Designing a minibinder against Arabidopsis thaliana gluconokinase

Target sequence: MSAKNDVTGKVIAIMGVSGAGKSTIGKMLGKALSCDFLDADDFHSLSNRDKMRQGIALSDEDRMPWLEKIQESLRKRLLDGETVVLACSSLRKQYREILRGSDPDYKPGSYTSCKVTFVLLEGNAEVIAARLQKRASEEEHFMPLTLLQSQFDLLQADECEKIFKISVVLSPEVIVNTILEMVANSLNP

Starting binder sequence: SEELDEEIRRATEQYEDDQRESYSDYLEFLEAVGEDPEKRRQAVELYKALAVRSVERFAERIIEALQ

Computed backbone of the complex, before any changes:
């Protein structure tokens, strides 16, 4: 195991608020790239799942093991030269830094050279709220806009990170093809 | 019939995907609202609505497949 791996792996992390389409896009992208798709929410411990089933908020102490478990999984795949797609809201920059730490060569601030790349599915609150409302009821009784505003308030996309942004109003096929072009351009000197 | 079996399989897979997505949305909303009791109650209510609707969609697909 002394030979250096000459194939570079990559993590493509699909981020955005609830209702933006992260899982749909992530699954389609994984299929198109013939690579695994991971959903960050599947990594919660049984203890965290029990708390959330009871409506109990997760503390930062609860979330750190969850993020570290994701990081460990991504790091193993990157070291094996694998590409993987991750769906994770990643609304807080602190969380994105932990995920970027999956790249063993990552130094804080070196965003564009990091093997973890974020793609933000972006849309205004009204568009995304309408999608959630339609999923929740055929009747227009429920207004998820307040909950979404809390997520938008958390979303702190630092312009220095150079996060790729793609509109949620585009079709899933166009979104996936745009991401594929971005990936191909990064490999095409 | 193979056609009916395939439609039931697709409906089941969609239902499972809907459940997973609704639960993911719930977890993400709880993260965003923190300890605010009213917003936490709203997150629970939204999750319940999403979960009920996914069962209804599943039933509708099964009923249509049987016709």
């Amino acid at each position: 195991m002394s030979a250096k791996n000459d194939v570079t792996g990559k993590v493509i992390a699909i981020m955005g608020v609830s209702g933006a389409g992260k899982s749909t896009i992530g699954k389609m992208l994984g299929k198109a790239l013939s690579c695994d798709f991971l959903d960050a929410d599947d990594f919660h411990s049984l203890s965290n799942r029990d708390k959330m089933r009871q409506g109990i908020a997760l503390s930062d102490e609860d979330r750190m093991p969850w993020l570290e478990k994701i990081q460990e999984s991504l790091r193993k795949r990157l070291l094996d030269g694998e590409t993987v797609v991750l769906a994770c809201s990643s609304l807080r920059k602190q969380y994105r830094e932990i995920l970027r730490g999956s790249d063993p060569d990552y130094k804080p601030g070196s965003y564009t050279s990091c093997k973890v790349t974020f793609v933000l599915l972006e849309g205004n609150a009204e568009v995304i709220a309408a999608r959630l409302q339609k999923r929740a009821s055929e009747e227009e009784h429920f207004m998820p806009l307040t909950l979404l505003q809390s997520q938008f308030d958390l979303l702190q996309a630092d312009e220095c990170e150079k996060i790729f942004k793609i509109s949620v109003v585009l079709s899933p096929e166009v979104i996936v093809n745009t991401i594929l072009e971005m990936v191909a351009n990064s490999l095409n000197p | 019939s193979e056609e009916l079996d395939e439609e039931i399989r697709r409906a089941t897979e969609q239902y499972e995907d809907d459940q997973r997505e609704s639960y993911s949305d719930y977890l993400e909303f709880l993260e965003a609202v923190g300890e605010d009791p009213e917003k936490r109650r709203q997150a629970v209510e939204l999750y319940k609505a999403l979960a009920v609707r996914s069962v209804e969609r599943f039933a509708e697909r099964i009923i249509e497949a049987l016709q």

The structures here are computed rather than measured, so every effect on binding is a prediction.

1. Is mutating binder leucine 27 to isoleucine, with glutamate 35 to glycine, tolerated without loss of affinity? Yes, predicted affinity even improves. Ile27, in the first helix, rests against the target's Asp41 and Met52 as leucine did, while loop position 35 still only grazes target Ala57. These contacts do not explain the gain, and neither mutation can take the credit alone. Both are carried forward.

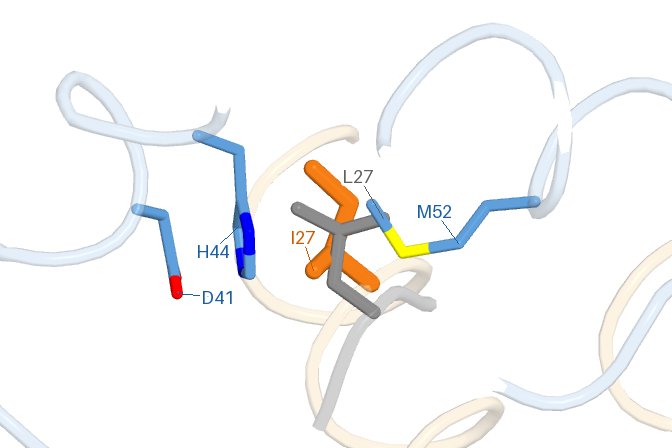
Leucine 27 to isoleucine beside target Asp41, His44 and Met52, with the old side chain gray, the new one orange and target residues blue. In every panel, a dashed line is a polar contact in that particular model; the text counts only contacts that most of the models share.

2. Does mutating serine 22 to arginine and arginine 53 to leucine reduce the binder's affinity? Yes, predicted affinity falls sharply against the best design so far. Ser22 lay at the edge of target Arg135, and Arg53, in the second helix, leaned on target Arg135 and Ala136. The variant has no reliable modelled placement. A new positive charge near Arg135 may be repelled, but either mutation could be responsible. Neither is kept.

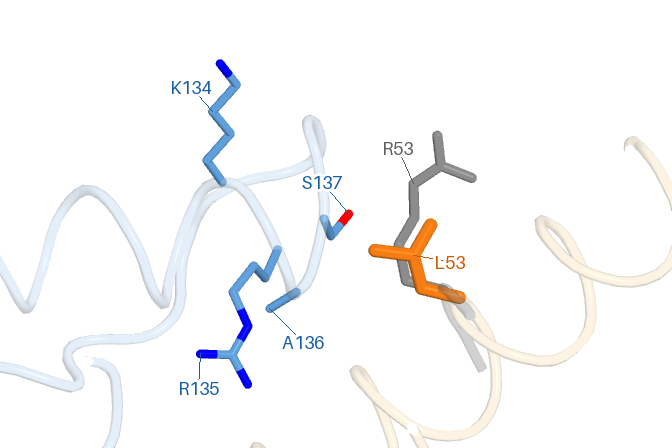
Arginine 53 to leucine, with target Lys134, Arg135, Ala136 and Ser137.

3. If binder aspartate 25 became histidine and alanine 49 became isoleucine, would the binder lose grip? Yes, its modelled grip would loosen greatly. Asp25 touched target Ser18 and formed a salt bridge with Arg135, while Ala49 sat against target Ala136. The variant cannot be positioned with confidence. Lost charge pairing or crowding by isoleucine could each account for this, and both mutations are dropped.

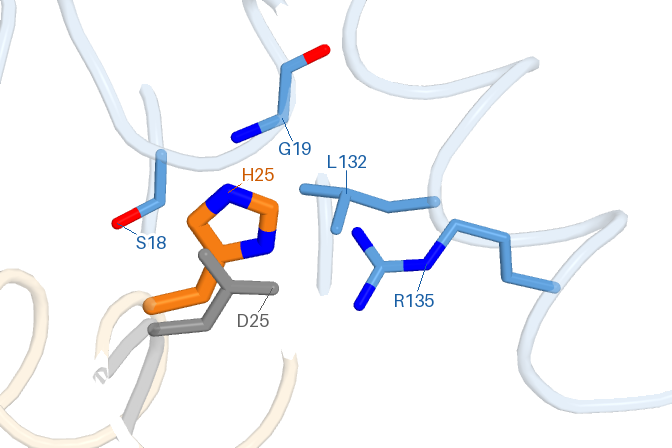
Aspartate 25 to histidine, overlaid on the earlier design's pose, with target Ser18, Gly19, Leu132 and Arg135.

4. Can the binder take arginine 20 to glutamate and phenylalanine 29 to valine without losing affinity? No, predicted affinity drops. Position 20 gains a salt bridge with target Lys27. However, Phe29 nestled among the target's Ser18, Leu132, Leu147, Leu148 and Gln151, and valine reaches only Leu147. Binder Glu28 also loses its hydrogen bond to Ser18. Underfilling this largely hydrophobic pocket probably outweighs the new charge pair, and the variant is set aside.

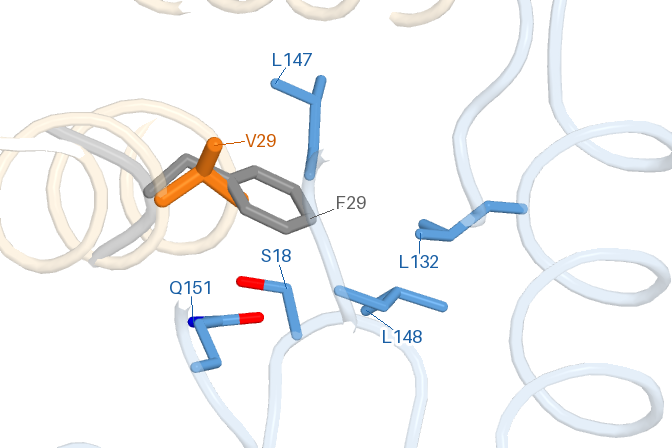
Phenylalanine 29 to valine, with target Ser18, Leu132, Leu147, Leu148 and Gln151.

5. Does tyrosine 26 to valine reduce the binder's affinity? Yes, computed affinity decreases steeply. Tyr26 only brushed target Met52, valine makes no lasting target contact, and binder Leu46 comes away from target Leu147. Such small changes hardly explain the loss, though the ring may help brace the binder's helices. Tyrosine stays.

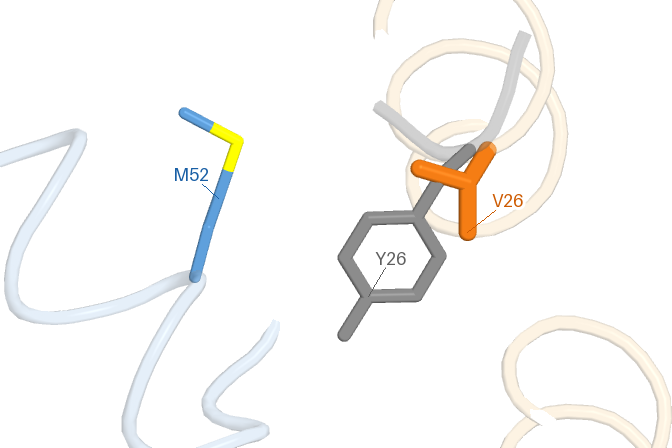
Tyrosine 26 to valine, with target Met52.

6. Would the binder lose grip with glutamine 42 changed to alanine? No, its predicted grip stays about the same. Gln42, in the second helix, lay against target Met143 and Leu147, and alanine retains only Leu147. Elsewhere, binder Ala49 meets target Phe142, while binder Arg53 and Arg57 lose contacts with Arg135. The long side chain seems dispensable, but the mutation offers no gain and is not kept.

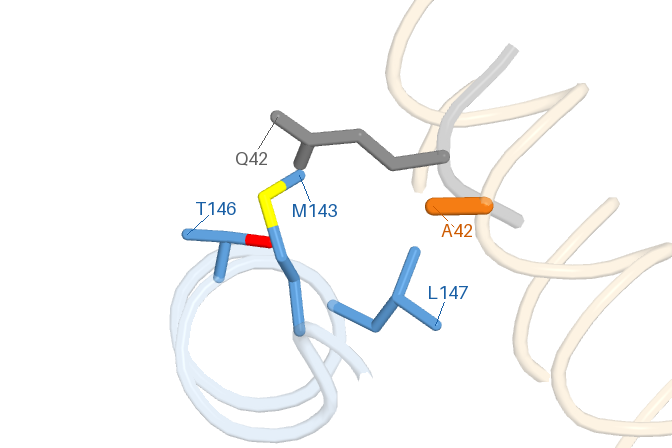
Glutamine 42 to alanine, with target Met143, Thr146 and Leu147.

7. Does the binder tolerate glutamate 21 to leucine together with tyrosine 23 to phenylalanine? Yes, predicted affinity is essentially unchanged. Leu21 still lies along target Arg135 but gives up the salt bridge. Phe23 settles against target Arg49 and Arg53, where tyrosine only skimmed Arg49. Added nonpolar contact may offset the lost charge pair. The best design so far stands.

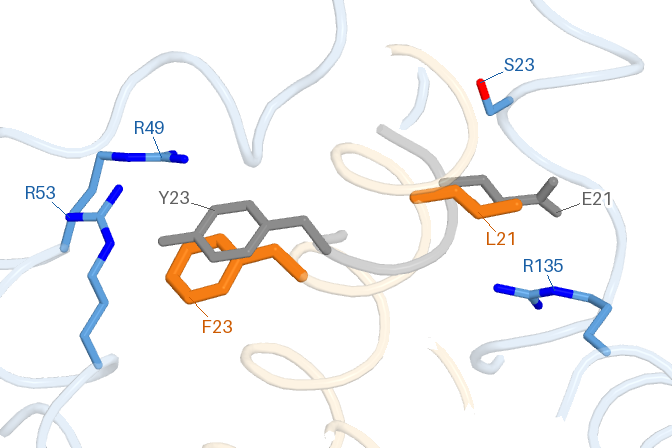
Glutamate 21 to leucine and tyrosine 23 to phenylalanine, with target Ser23, Arg49, Arg53 and Arg135.

8. Does shortening binder glutamate 31 to aspartate reduce affinity? No, modelled affinity seems steady. Glu31 hydrogen-bonded to target His44 but sat near the like charge of Asp41. Asp31 instead forms a salt bridge with target Arg63. Either acid apparently finds a partner here, and glutamate is retained.

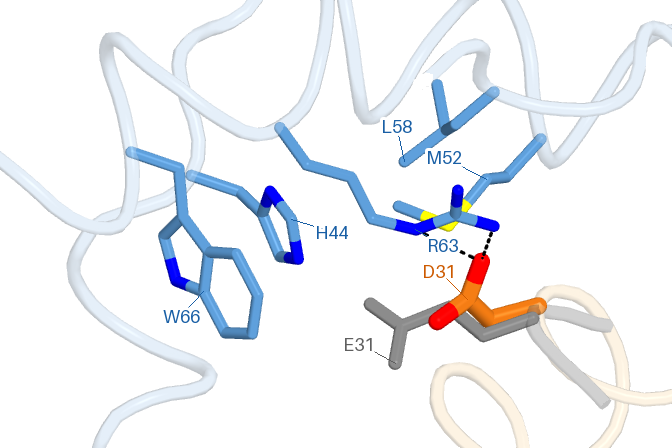
Glutamate 31 to aspartate, with target His44, Met52, Leu58, Arg63 and Trp66.

9. If binder aspartate 25 became glutamine, would the grip suffer? Yes, it is predicted to loosen. Glutamine still touches target Ser18, but a neutral hydrogen bond replaces the salt bridge to Arg135. This lone mutation suggests that the negative charge matters, which also fits the histidine variant in trial 3. Aspartate stays.

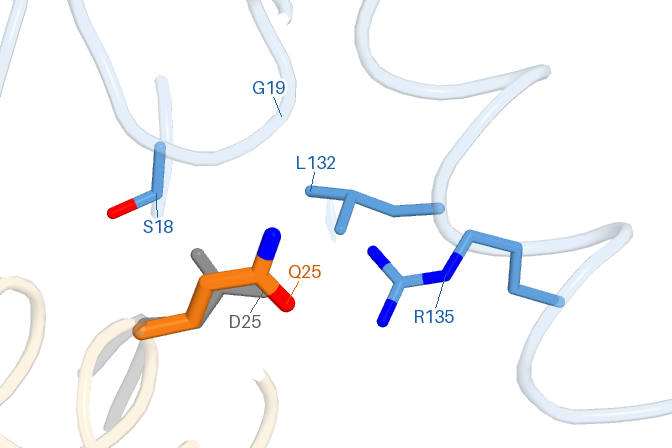
Aspartate 25 to glutamine, with target Ser18, Gly19, Leu132 and Arg135.

10. Are binder phenylalanine 29 to tryptophan and glutamate 45 to histidine tolerated together? No, some predicted affinity is lost. Trp29 adds a hydrogen bond to target Gln151 but loses Leu148. Position 45 trades contact with target Met143 for Phe142 and a hydrogen bond to Glu140. The larger ring may fit the pocket less well, although His45 could share the blame. Neither is adopted.

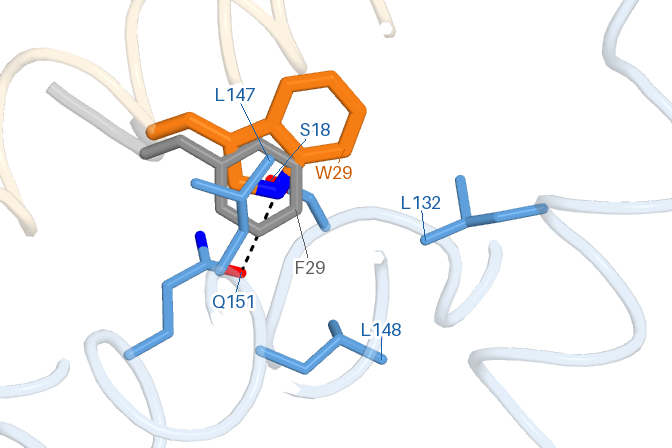
Phenylalanine 29 to tryptophan, with target Ser18, Leu132, Leu147, Leu148 and Gln151.

11. Does arginine 40 to isoleucine lower the binder's affinity? No, computed affinity holds about level. Arg40, in the second helix, touched target Gly55 and hydrogen-bonded to its backbone. Isoleucine keeps only the touch, so that bond probably contributes little. With nothing gained, arginine remains.

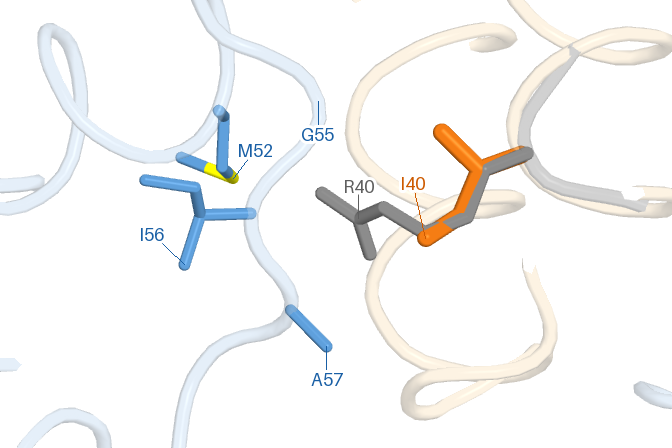
Arginine 40 to isoleucine, with target Met52, Gly55, Ile56 and Ala57.

12. Would a binder with phenylalanine 29 changed to histidine lose grip? Yes, its predicted grip would weaken drastically. Phenylalanine lay among target Leu132, Leu147 and Leu148, whereas the histidine variant finds no dependable binding position. A polar ring probably suits these leucines poorly. Together with the valine and tryptophan variants, this suggests that both size and hydrophobicity matter. Phenylalanine stays.

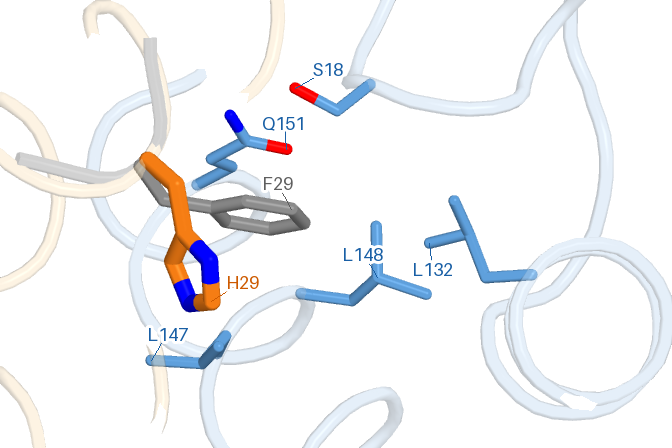
Phenylalanine 29 to histidine, overlaid on the earlier design's pose, with target Ser18, Leu132, Leu147, Leu148 and Gln151.

13. Is binder arginine 53 to glycine tolerated without loss of affinity? Yes, and predicted affinity rises. Arginine pressed against target Arg135 and Ala136, while glycine only grazes these and Ser137. Its neighbours make new contacts: Ala49 leaves target Ala136 and forms a backbone hydrogen bond with Ser137, Val52 meets Ser137, and Leu50 reaches target Leu132. Removing the side chain seems to let the second helix settle against this target loop, which the bulky leucine of trial 2 may not have allowed. The mutation is carried forward.

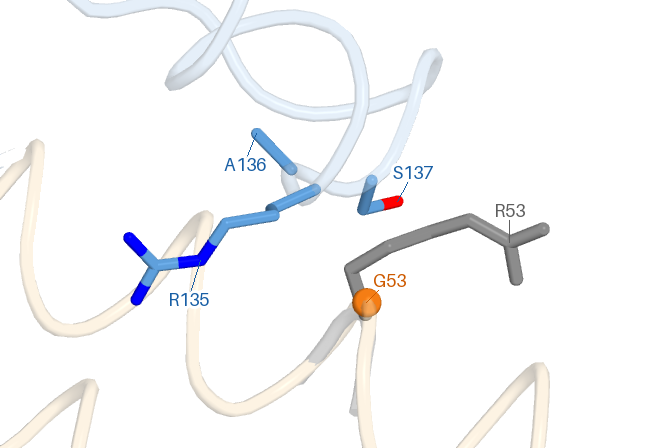
Arginine 53 to glycine, with target Arg135, Ala136 and Ser137.

14. Do leucine 30 to tyrosine and serine 54 to histidine reduce the binder's affinity? Yes, modelled affinity falls far below that of the best design so far. Tyr30 keeps leucine's contact with target Met52 and adds backbone hydrogen bonds to Gly55, Ile56 and Ala57. His54, like serine, only brushes target Arg135. Yet binder Leu50 leaves target Leu132, and binder Glu56 leaves Ser137. Extra bulk at either position may unseat the second helix. Both mutations are dropped.

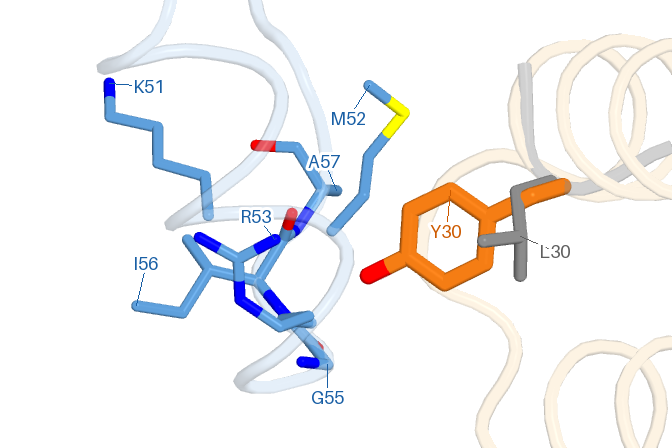
Leucine 30 to tyrosine, with target Lys51, Met52, Arg53, Gly55, Ile56 and Ala57.

15. If binder glutamate 21 became glutamine and valine 33 became threonine, would the grip slip? Yes, it is expected to loosen. Gln21 loses the salt bridge and close contact with target Arg135, and Thr33 loses valine's light touch on target Leu147 and Ser150. Leucine at 21 kept that close contact in trial 7, so it may matter more than the charge, though the paired mutations leave this uncertain. Neither is kept.

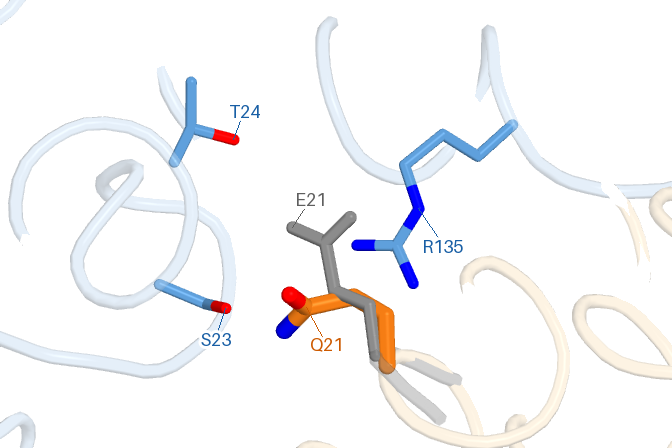
Glutamate 21 to glutamine, with target Ser23, Thr24 and Arg135.

The best design overall comes from trial 13 and is predicted to bind far better than the start. It carries leucine 27 to isoleucine, glutamate 35 to glycine and arginine 53 to glycine.

Final binder sequence: SEELDEEIRRATEQYEDDQRESYSDYIEFLEAVGGDPEKRRQAVELYKALAVGSVERFAERIIEALQ

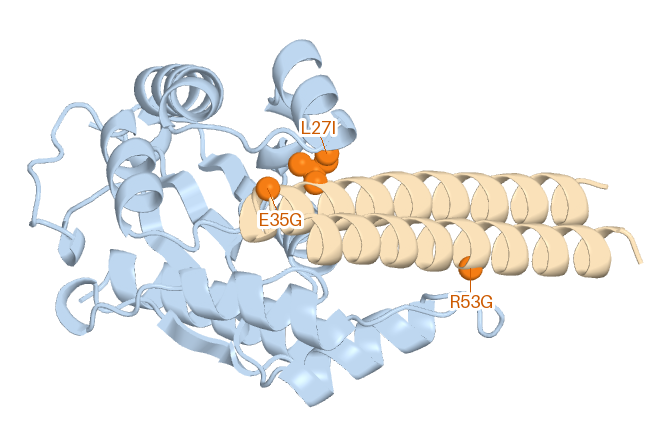
The whole final complex, with the target pale blue, the binder pale orange and side chains that differ from the start as orange spheres.

For this target, the predictions favor phenylalanine at binder position 29, among target Leu132, Leu147 and Leu148, with nonpolar Leu46 and Leu50 covering the same patch. They favor aspartate at 25, paired with target Arg135, and a side chain at 21 that lies along that arginine. In the modelled interface, Glu28 pairs with target Lys22, while Ile27 and Leu30 cover Met52. Glycine is preferred at 53, beside the target's Arg135 to Ser137 stretch, and tyrosine at 26 despite its slight contact. Positions 31, 40 and 42 accept the substitutions tried. The predictions argue against a polar or differently sized residue at 29, a neutral one at 25, valine at 26 and, less certainly, added bulk at 22, 30, 49 or 54.